# Reading a nanobody interface on an archaeal response regulator

The target is a response regulator from a Nitrososphaerota archaeon, possibly a single domain of it: MEENGSLKTMIVDDEEDNLSLYKDYLSSKGHQVTSSLTANNIMDEYENTHPDITIIDYKLPGKDGIDAAIELLTKYPSAPILFVTAYDNLNKEILRNHIFENKHIDILLKPVKLIKIETCMFNLVYKDKDSIIPHLRN

The starting binder is a nanobody: QVQLVESGGGLVQSGDSLRLSCTASGRTSDIRLMGWYRQAPGKRRELVADIDTRGNPDYADSVKGRFTISRDNTKDTVYLQMNSLKPEDTAVYYCNAGALPFIRQYWGKGTQVTVSS

The predicted pose of the binder on its target:
Amino acid sequence: MEENGSLKTMIVDDEEDNLSLYKDYLSSKGHQVTSSLTANNIMDEYENTHPDITIIDYKLPGKDGIDAAIELLTKYPSAPILFVTAYDNLNKEILRNHIFENKHIDILLKPVKLIKIETCMFNLVYKDKDSIIPHLRN
Amino acid sequence: QVQLVESGGGLVQSGDSLRLSCTASGRTSDIRLMGWYRQAPGKRRELVADIDTRGNPDYADSVKGRFTISRDNTKDTVYLQMNSLKPEDTAVYYCNAGALPFIRQYWGKGTQVTVSS
């Protein structure tokens, strides 16, 4: 609806072409985007930029996306995190790990359309994040 | 909103086979992982097997080679074929479905499997 606003978005992906593509698209939609090729300083970057949402790949050099997410969620349990990755086994790793229970997480498998990324960003940020139960559908 | 309905439990003798099934209904498009956990009296609930949306299964070491998890072509039903049952397999078996976004877990009511010697 018309109530979705611009978001402060942090993006971590080790491929410069991916970062440029996501940043250009999301900035054209009015989002404020910061980006990094690594997650090695993820907590410092998070605290310096105060993003509304973090978009992160799993396969990263150094600290991977799961380790980065655990670090963020340990201090900021409500932080919205969207994984955008080619690693198709990530759903198992996230859903089997009790640390991620009740966290604001979604996973998109590459290749993904850019508009889908924005839609998932809005779902994670604007959906009822006080809800412990998923949406009622009746 | 996902409901899980289990069937197939029962009383069998050591060496017998059973097949459990679990059908999901509701918002099943959000489900990313389905599987089976079990809990024996006085024990913690443990993963038995699970299977992702691509059909890739995983098994606990204790059941590998004896149990097979499979997924219906409709993607809303999973089966656990349990061969060569042993008394130590006696437990309540629970269907589990994991969904995204917002990391949601759904559990069936459980079905008793009892293996007598």

The site includes a target helix carrying N91, K92, L95 and R96, followed by a loop and the strand from I105 to I107. The nanobody's CDR1 and CDR2 mainly face the helix, while CDR3 lies along the loop and strand. Numbering runs sequentially along each chain and follows no antibody scheme.

Nothing here is measured: structures and binding effects alike are computational predictions. Each design mutates the incumbent, the best binder so far, and is compared with it.

## CDR2 and the CDR3 tip

Binder G55, in CDR2, makes no steady contact with the target. Should we prioritize G55→L when choosing binders to make?

There is no particular reason to, since predicted binding is about unchanged. Leucine finds no steady partner either, which probably explains the tolerance. Binder R27 gains a hydrogen bond to the backbone of target I132, but the starting design stays.

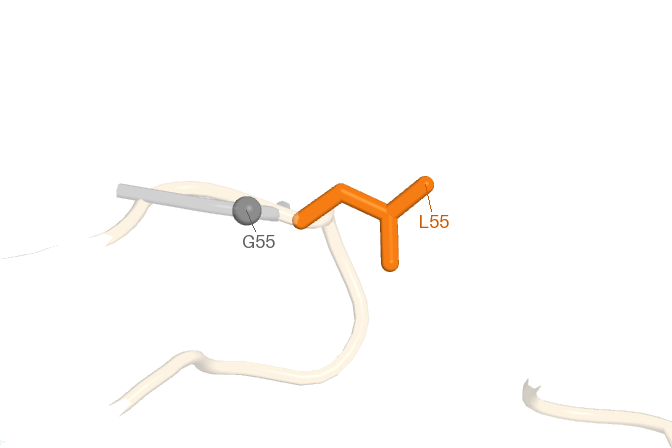
G55→L has no target residue near enough to draw; close-ups show old side chains in gray, new ones in orange and target residues in blue. Each close-up shows one of several predicted models, with close polar atoms joined by dashes; the text goes by what most predictions agree on, which may be fewer bonds.

Binder L33 rests on target K92 and L95, and P101 on target D106. Binder F102 touches target H104, L124 and K127 and pairs backbones with I105. Does combining L33→G, P101→A and F102→L gain or lose affinity?

It loses a great deal of predicted affinity. G33 only grazes target L95, A101 takes over the bond to target I105, and L102 meets target N102 and H104. Lost hydrophobic packing and a slipped loop are plausible causes, though the mutations cannot be separated.

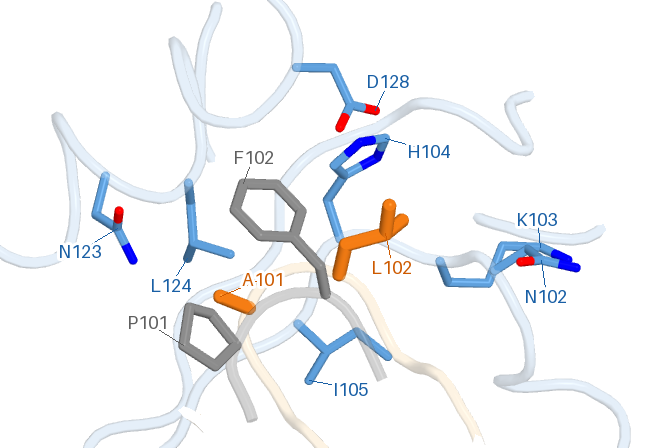
F102→L and P101→A beside target H104, I105 and L124.

Binder D58 forms salt bridges with target K92 and R96, while F102 lies against target H104, L124 and K127. With D58→N and F102→R, does binding go up, go down or stay flat?

Sharply down, in the prediction, and the binder can no longer be placed reliably. Removing an acid that faces basic residues could hurt, as could adding positive charge near target K127.

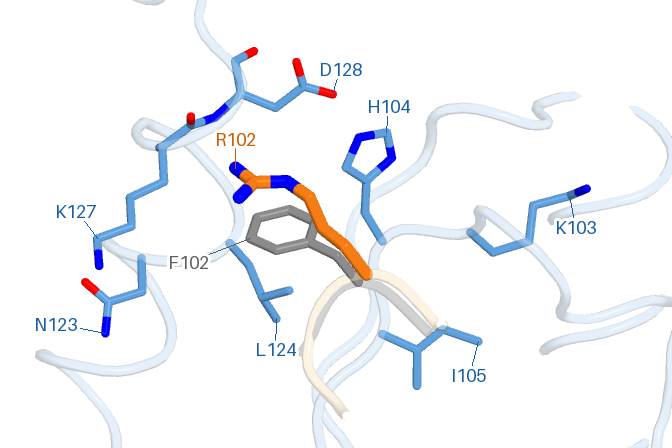
F102→R among target H104, L124 and K127.

## Between helix and strand

Binder R32 engages target N91, L95, D106 and I107, P57 brushes target K92, and I103 nestles among target L95, F100, E101 and I105. Say we engineer R32→H, P57→Y and I103→E. Gain, loss or no real change?

A large predicted loss, with no dependable bound structure. One likely cost is forcing glutamate into mostly hydrophobic surroundings beside another acid.

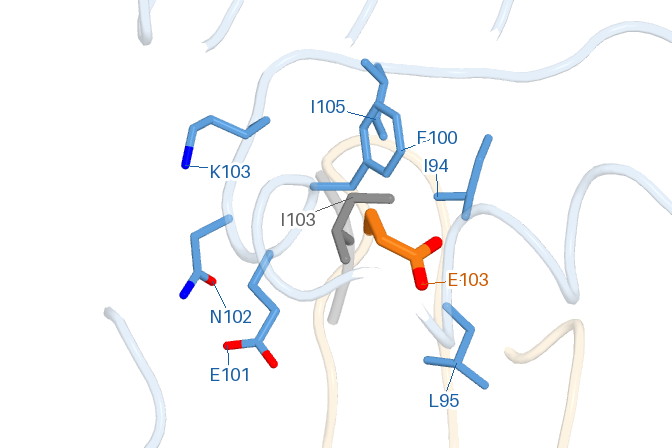
I103→E beside target L95, F100, E101 and I105.

Binder L100 touches target L95 and I107. Someone claims that L100→Y makes a better binder than the incumbent. Agree or disagree?

Agree: it is predicted to bind better and becomes the incumbent. Tyrosine keeps those partners and reaches target N91 and D106, while binder R32 loses its hydrogen bond to N91. Binder I103 gains backbone hydrogen bonds with target N102 and K103, so the benefit may lie partly in how the whole loop settles.

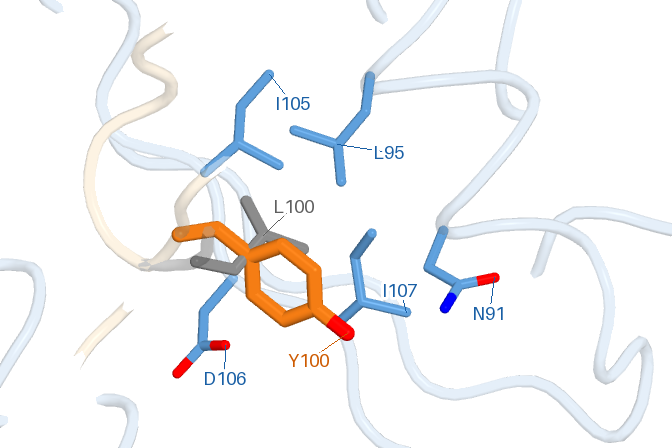
L100→Y with target N91, L95, D106 and I107.

Binder L33 covers target K92 and L95, G98 skims that same L95, and P101 meets target D106. Do L33→Q, G98→L and P101→H together give a stronger binder or a weaker one?

A much weaker one is predicted, with no trustworthy placement. A polar group at 33 or crowding at 98 or 101 might be responsible, but there are no contacts to check.

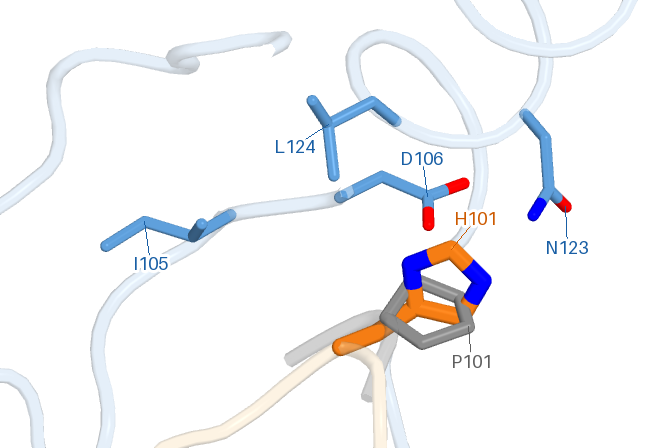
P101→H, laid onto the earlier design's pose, near target I105, D106 and L124.

## Around the helix

In the incumbent, binder R54 lightly touches target D88 and L109, and P101 sits against target D106. Does a design with R54→I and P101→H deserve priority?

No, predicted binding falls steeply. I54 has no steady partner, and H101 takes the backbone bond to target I105 away from binder F102. That rearrangement or the lost charge at 54 may outweigh a new hydrogen bond from binder Y100 to target N91.

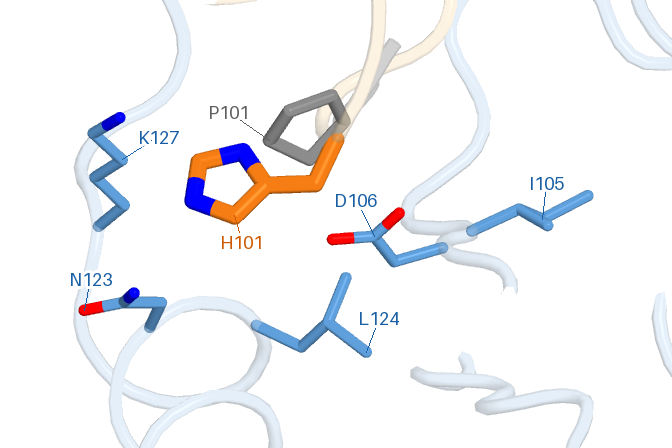
P101→H beside target I105, D106, L124 and K127.

Binder D52 makes only glancing contact with target N91 and K92. Does D52→N gain or lose affinity?

It loses predicted affinity. Asparagine still brushes target N91 but no longer K92. Because the shape hardly changes, the likely loss is attraction between acid and lysine, which needs no tight contact.

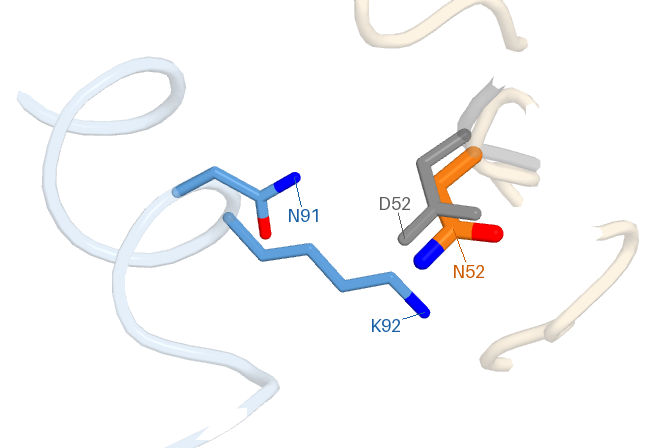
D52→N near target N91 and K92.

Now pair D52→S, at that same spot by target N91 and K92, with R27→T, where the binder's arginine just reaches target D130. Up, down or flat?

Far down, as modelled. The binder shifts, S52 only grazes target K92, and T27 holds nothing steadily, although binder F102 picks up target K127. This fits a role for the charge at 52, without isolating it.

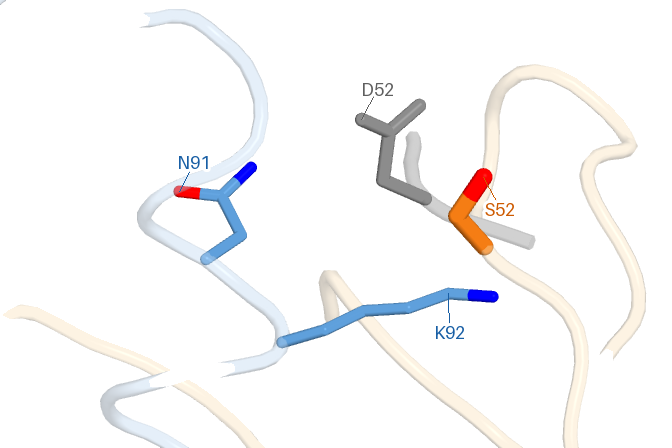
D52→S near target N91 and K92.

Binder L33 lies over target K92 and L95, with binder P57 at the fringe of that lysine. Suppose we build in L33→Y and P57→L. Gain, loss or no real change?

A heavy computed loss. Y33 retains target L95 but not K92, and L57 has no steady contact. Binder N56 also trades its hydrogen bond with target K92 for one with D88. A loosened hold on the lysine is a reasonable suspect.

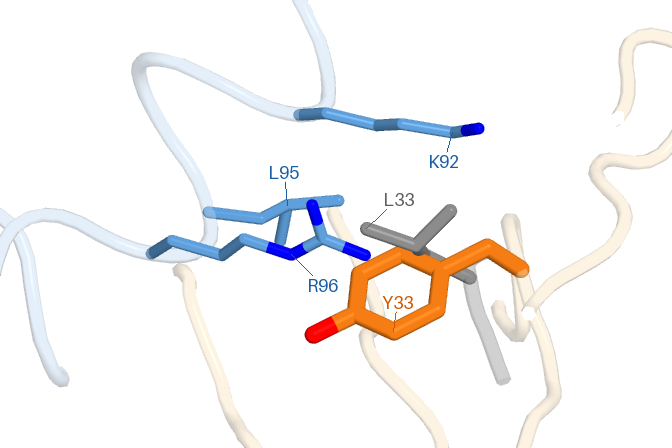
L33→Y against target K92, L95 and R96.

## CDR3 along the strand

Binder Y100 contacts target N91, L95, D106 and I107. Would you agree that Y100→F binds better than the incumbent?

You should disagree: it is predicted to bind far worse. The ring keeps its partners and adds target I94 and I105. Binder R32 gains a salt bridge to target D106, while binder I103 leaves target L95. Only a hydroxyl is removed, and these contacts do not explain so large a drop.

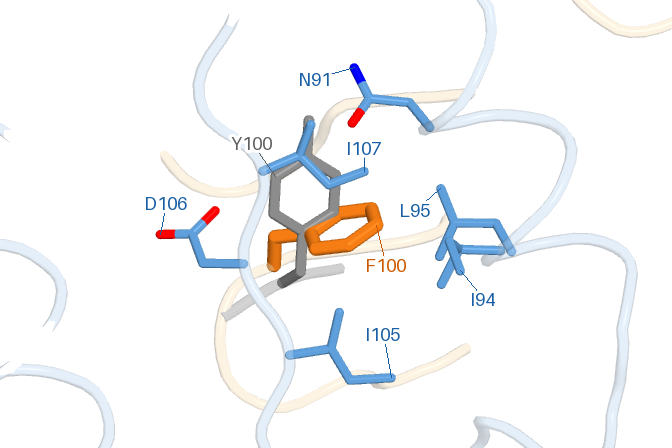
Y100→F among target N91, I94, L95, I105 and I107.

Binder L33 touches target K92 and L95. Binder I103 fits against target I94, L95, F100, E101 and I105, pairing backbones with N102 and K103. Is the design with L33→D and I103→R stronger or weaker?

Far weaker, by prediction, and no convincing complex emerges. Both mutations put charge where a hydrocarbon side chain sits, probably at a high cost in shedding water.

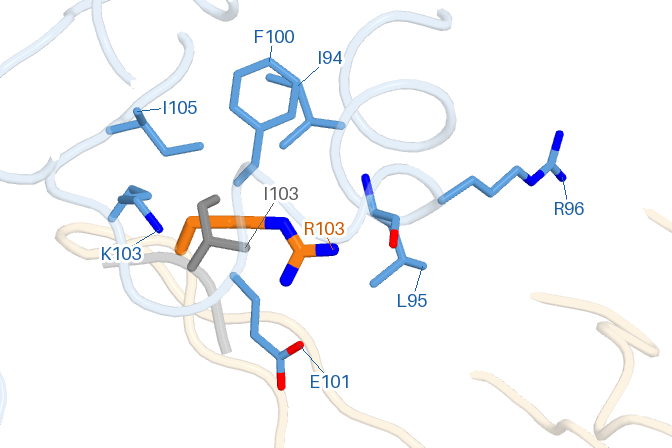
I103→R beside target I94, L95, F100 and E101.

Binder R32 now only skims target N91 and L95, while Y100 lies against both, along with target D106 and I107. Should we prioritize R32→K with Y100→V?

Yes, predicted binding rises, and both mutations enter the incumbent. K32 settles against target N91, and V100 keeps target L95 and D106. Binder D52 gains a salt bridge with target K92 and R54 leans on target D88, though I103 loses its hold on target L95 and K103. Better seating of CDR2 may contribute, but neither mutation can claim the credit alone.

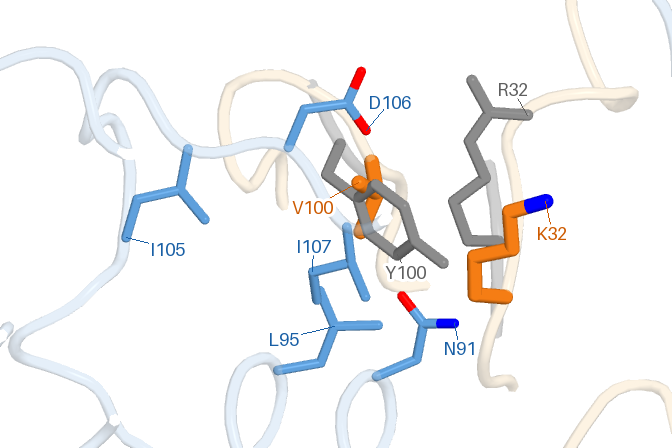
Y100→V and R32→K with target N91, L95 and D106.

Binder S29 has no steady partner, V100 touches target L95 and D106, and I103's side chain meets target I94, F100, E101 and I105. Do S29→F, V100→L and I103→A together gain or lose affinity?

They gain predicted affinity, and all are carried forward. F29 remains unengaged, while the restored L100 contacts target L95 and I107. A103 keeps target F100 and a backbone bond to N102, and binder F102 adds backbone bonds to target N102 and K103. Perhaps this combination lets the backbones pair more closely, although the individual contributions are unknown.

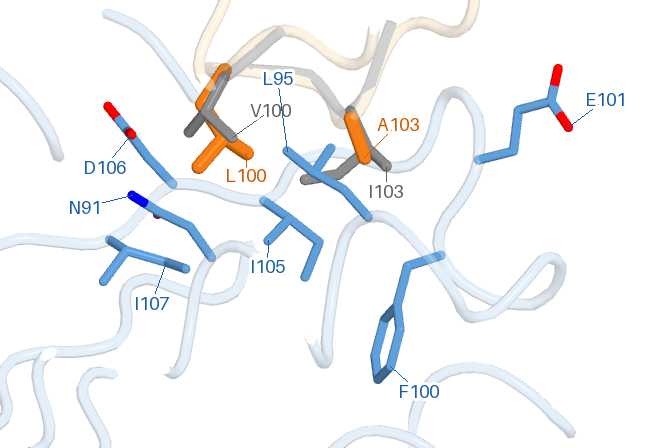
I103→A and V100→L with target L95, F100, I105 and I107.

Binder Q105 hydrogen-bonds to the backbone of target L95 and touches E101. Does Q105→H send binding up or down, or leave it flat?

Essentially flat in the prediction, so glutamine stays. Histidine preserves both interactions, which probably explains the tie. It also rests against target L95, while binder R104 loses contact with target K129.

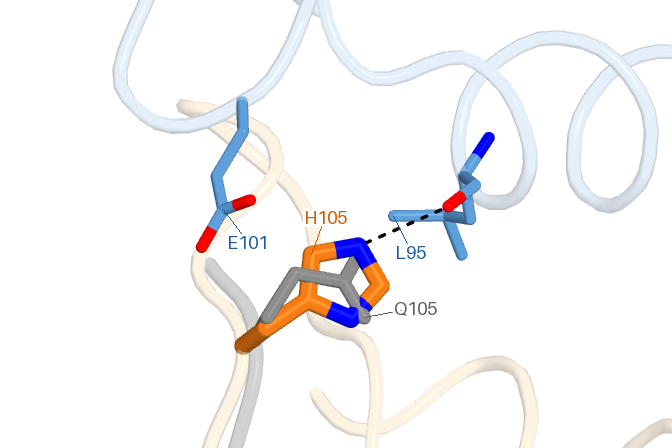
Q105→H beside target L95 and E101.

Binder L100 sits on target L95 and I107, and P101 on target D106. Say we introduce L100→I and P101→R. Gain, loss or no real change?

A large loss is expected. Yet I100 adds target N91 and I94, and R101 forms a salt bridge with target D106, so the contacts do not account for it. Losing proline's rigidity, or branching the side chain closer to the backbone, might disfavor the bound loop shape.

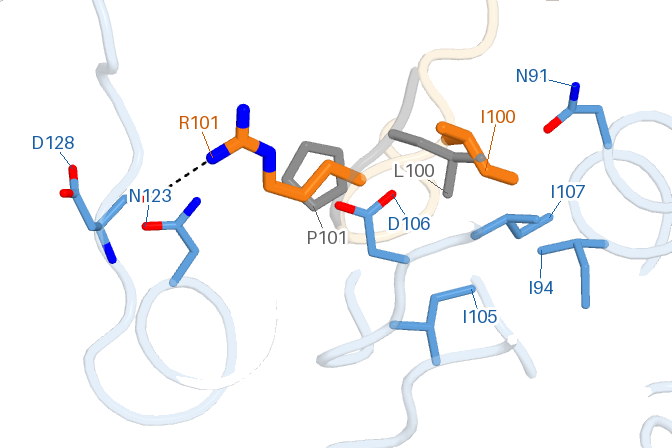
L100→I and P101→R near target N91, I94, D106 and I107.

Binder R54 now holds target D88 through a salt bridge and a hydrogen bond. Binder F102 touches target H104 and L124 and pairs backbones with N102, K103 and I105. A colleague says that R54→K with F102→Y beats the incumbent. Agree or disagree?

Disagree: predicted binding is about equal, and the incumbent stays. K54 gives up target D88 and merely brushes L109. Y102 keeps the backbone pairing and target H104, exchanging L124 for a hydrogen bond to the backbone of N123. The mutations may each be mild, or they may cancel.

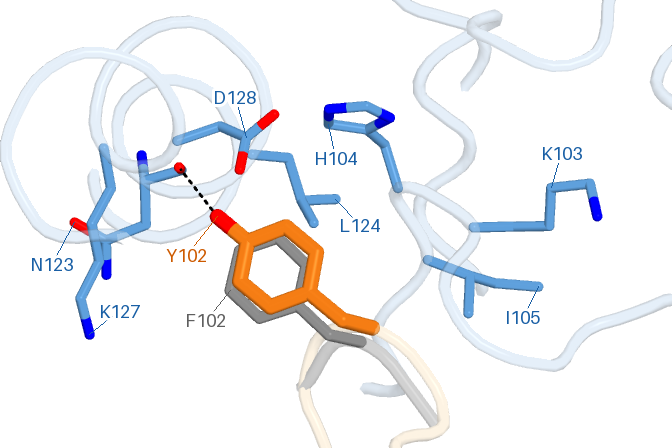
F102→Y among target H104, I105, N123 and L124.

## The whole interface

The best design carries S29→F, R32→K and I103→A, with position 100 back at leucine. Its interface is modelled with confidence, and it is predicted to bind far better than the starting nanobody.

Its sequence is: QVQLVESGGGLVQSGDSLRLSCTASGRTFDIKLMGWYRQAPGKRRELVADIDTRGNPDYADSVKGRFTISRDNTKDTVYLQMNSLKPEDTAVYYCNAGALPFARQYWGKGTQVTVSS

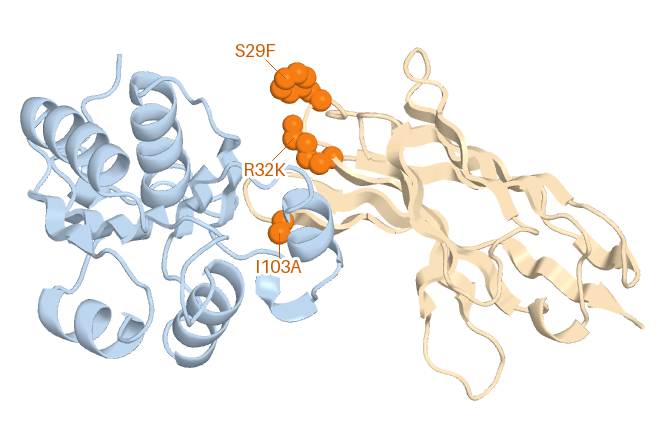
The final complex, with the target pale blue, the binder pale orange and side chains that differ from the start as orange spheres.

What does this target want? At the helix, the predictions favor binder acids D50, D52 and D58 facing target K92 and R96, with D52 the only one tested alone. They also favor leucine at binder 33, against target K92 and L95, although it is only ever replaced alongside other mutations.

Along target N102 to I105, they favor backbone pairing with a CDR3 that has proline at 101, an aromatic ring at 102 and a nonpolar residue at 103, where alanine suffices. Glutamine or histidine at binder 105 can bond to the backbone of target L95. Binder 100 packs against that same leucine, but the choice depends on context: leucine, tyrosine and valine all appear in improved designs, whereas phenylalanine in place of tyrosine fares badly.

The predictions argue against neutralizing the CDR2 acids, replacing P101, or putting charge at binder 33, 102 or 103, with the caution that most of this evidence comes from combined mutations. They also give no reason to favor a side chain simply because it touches more of the target.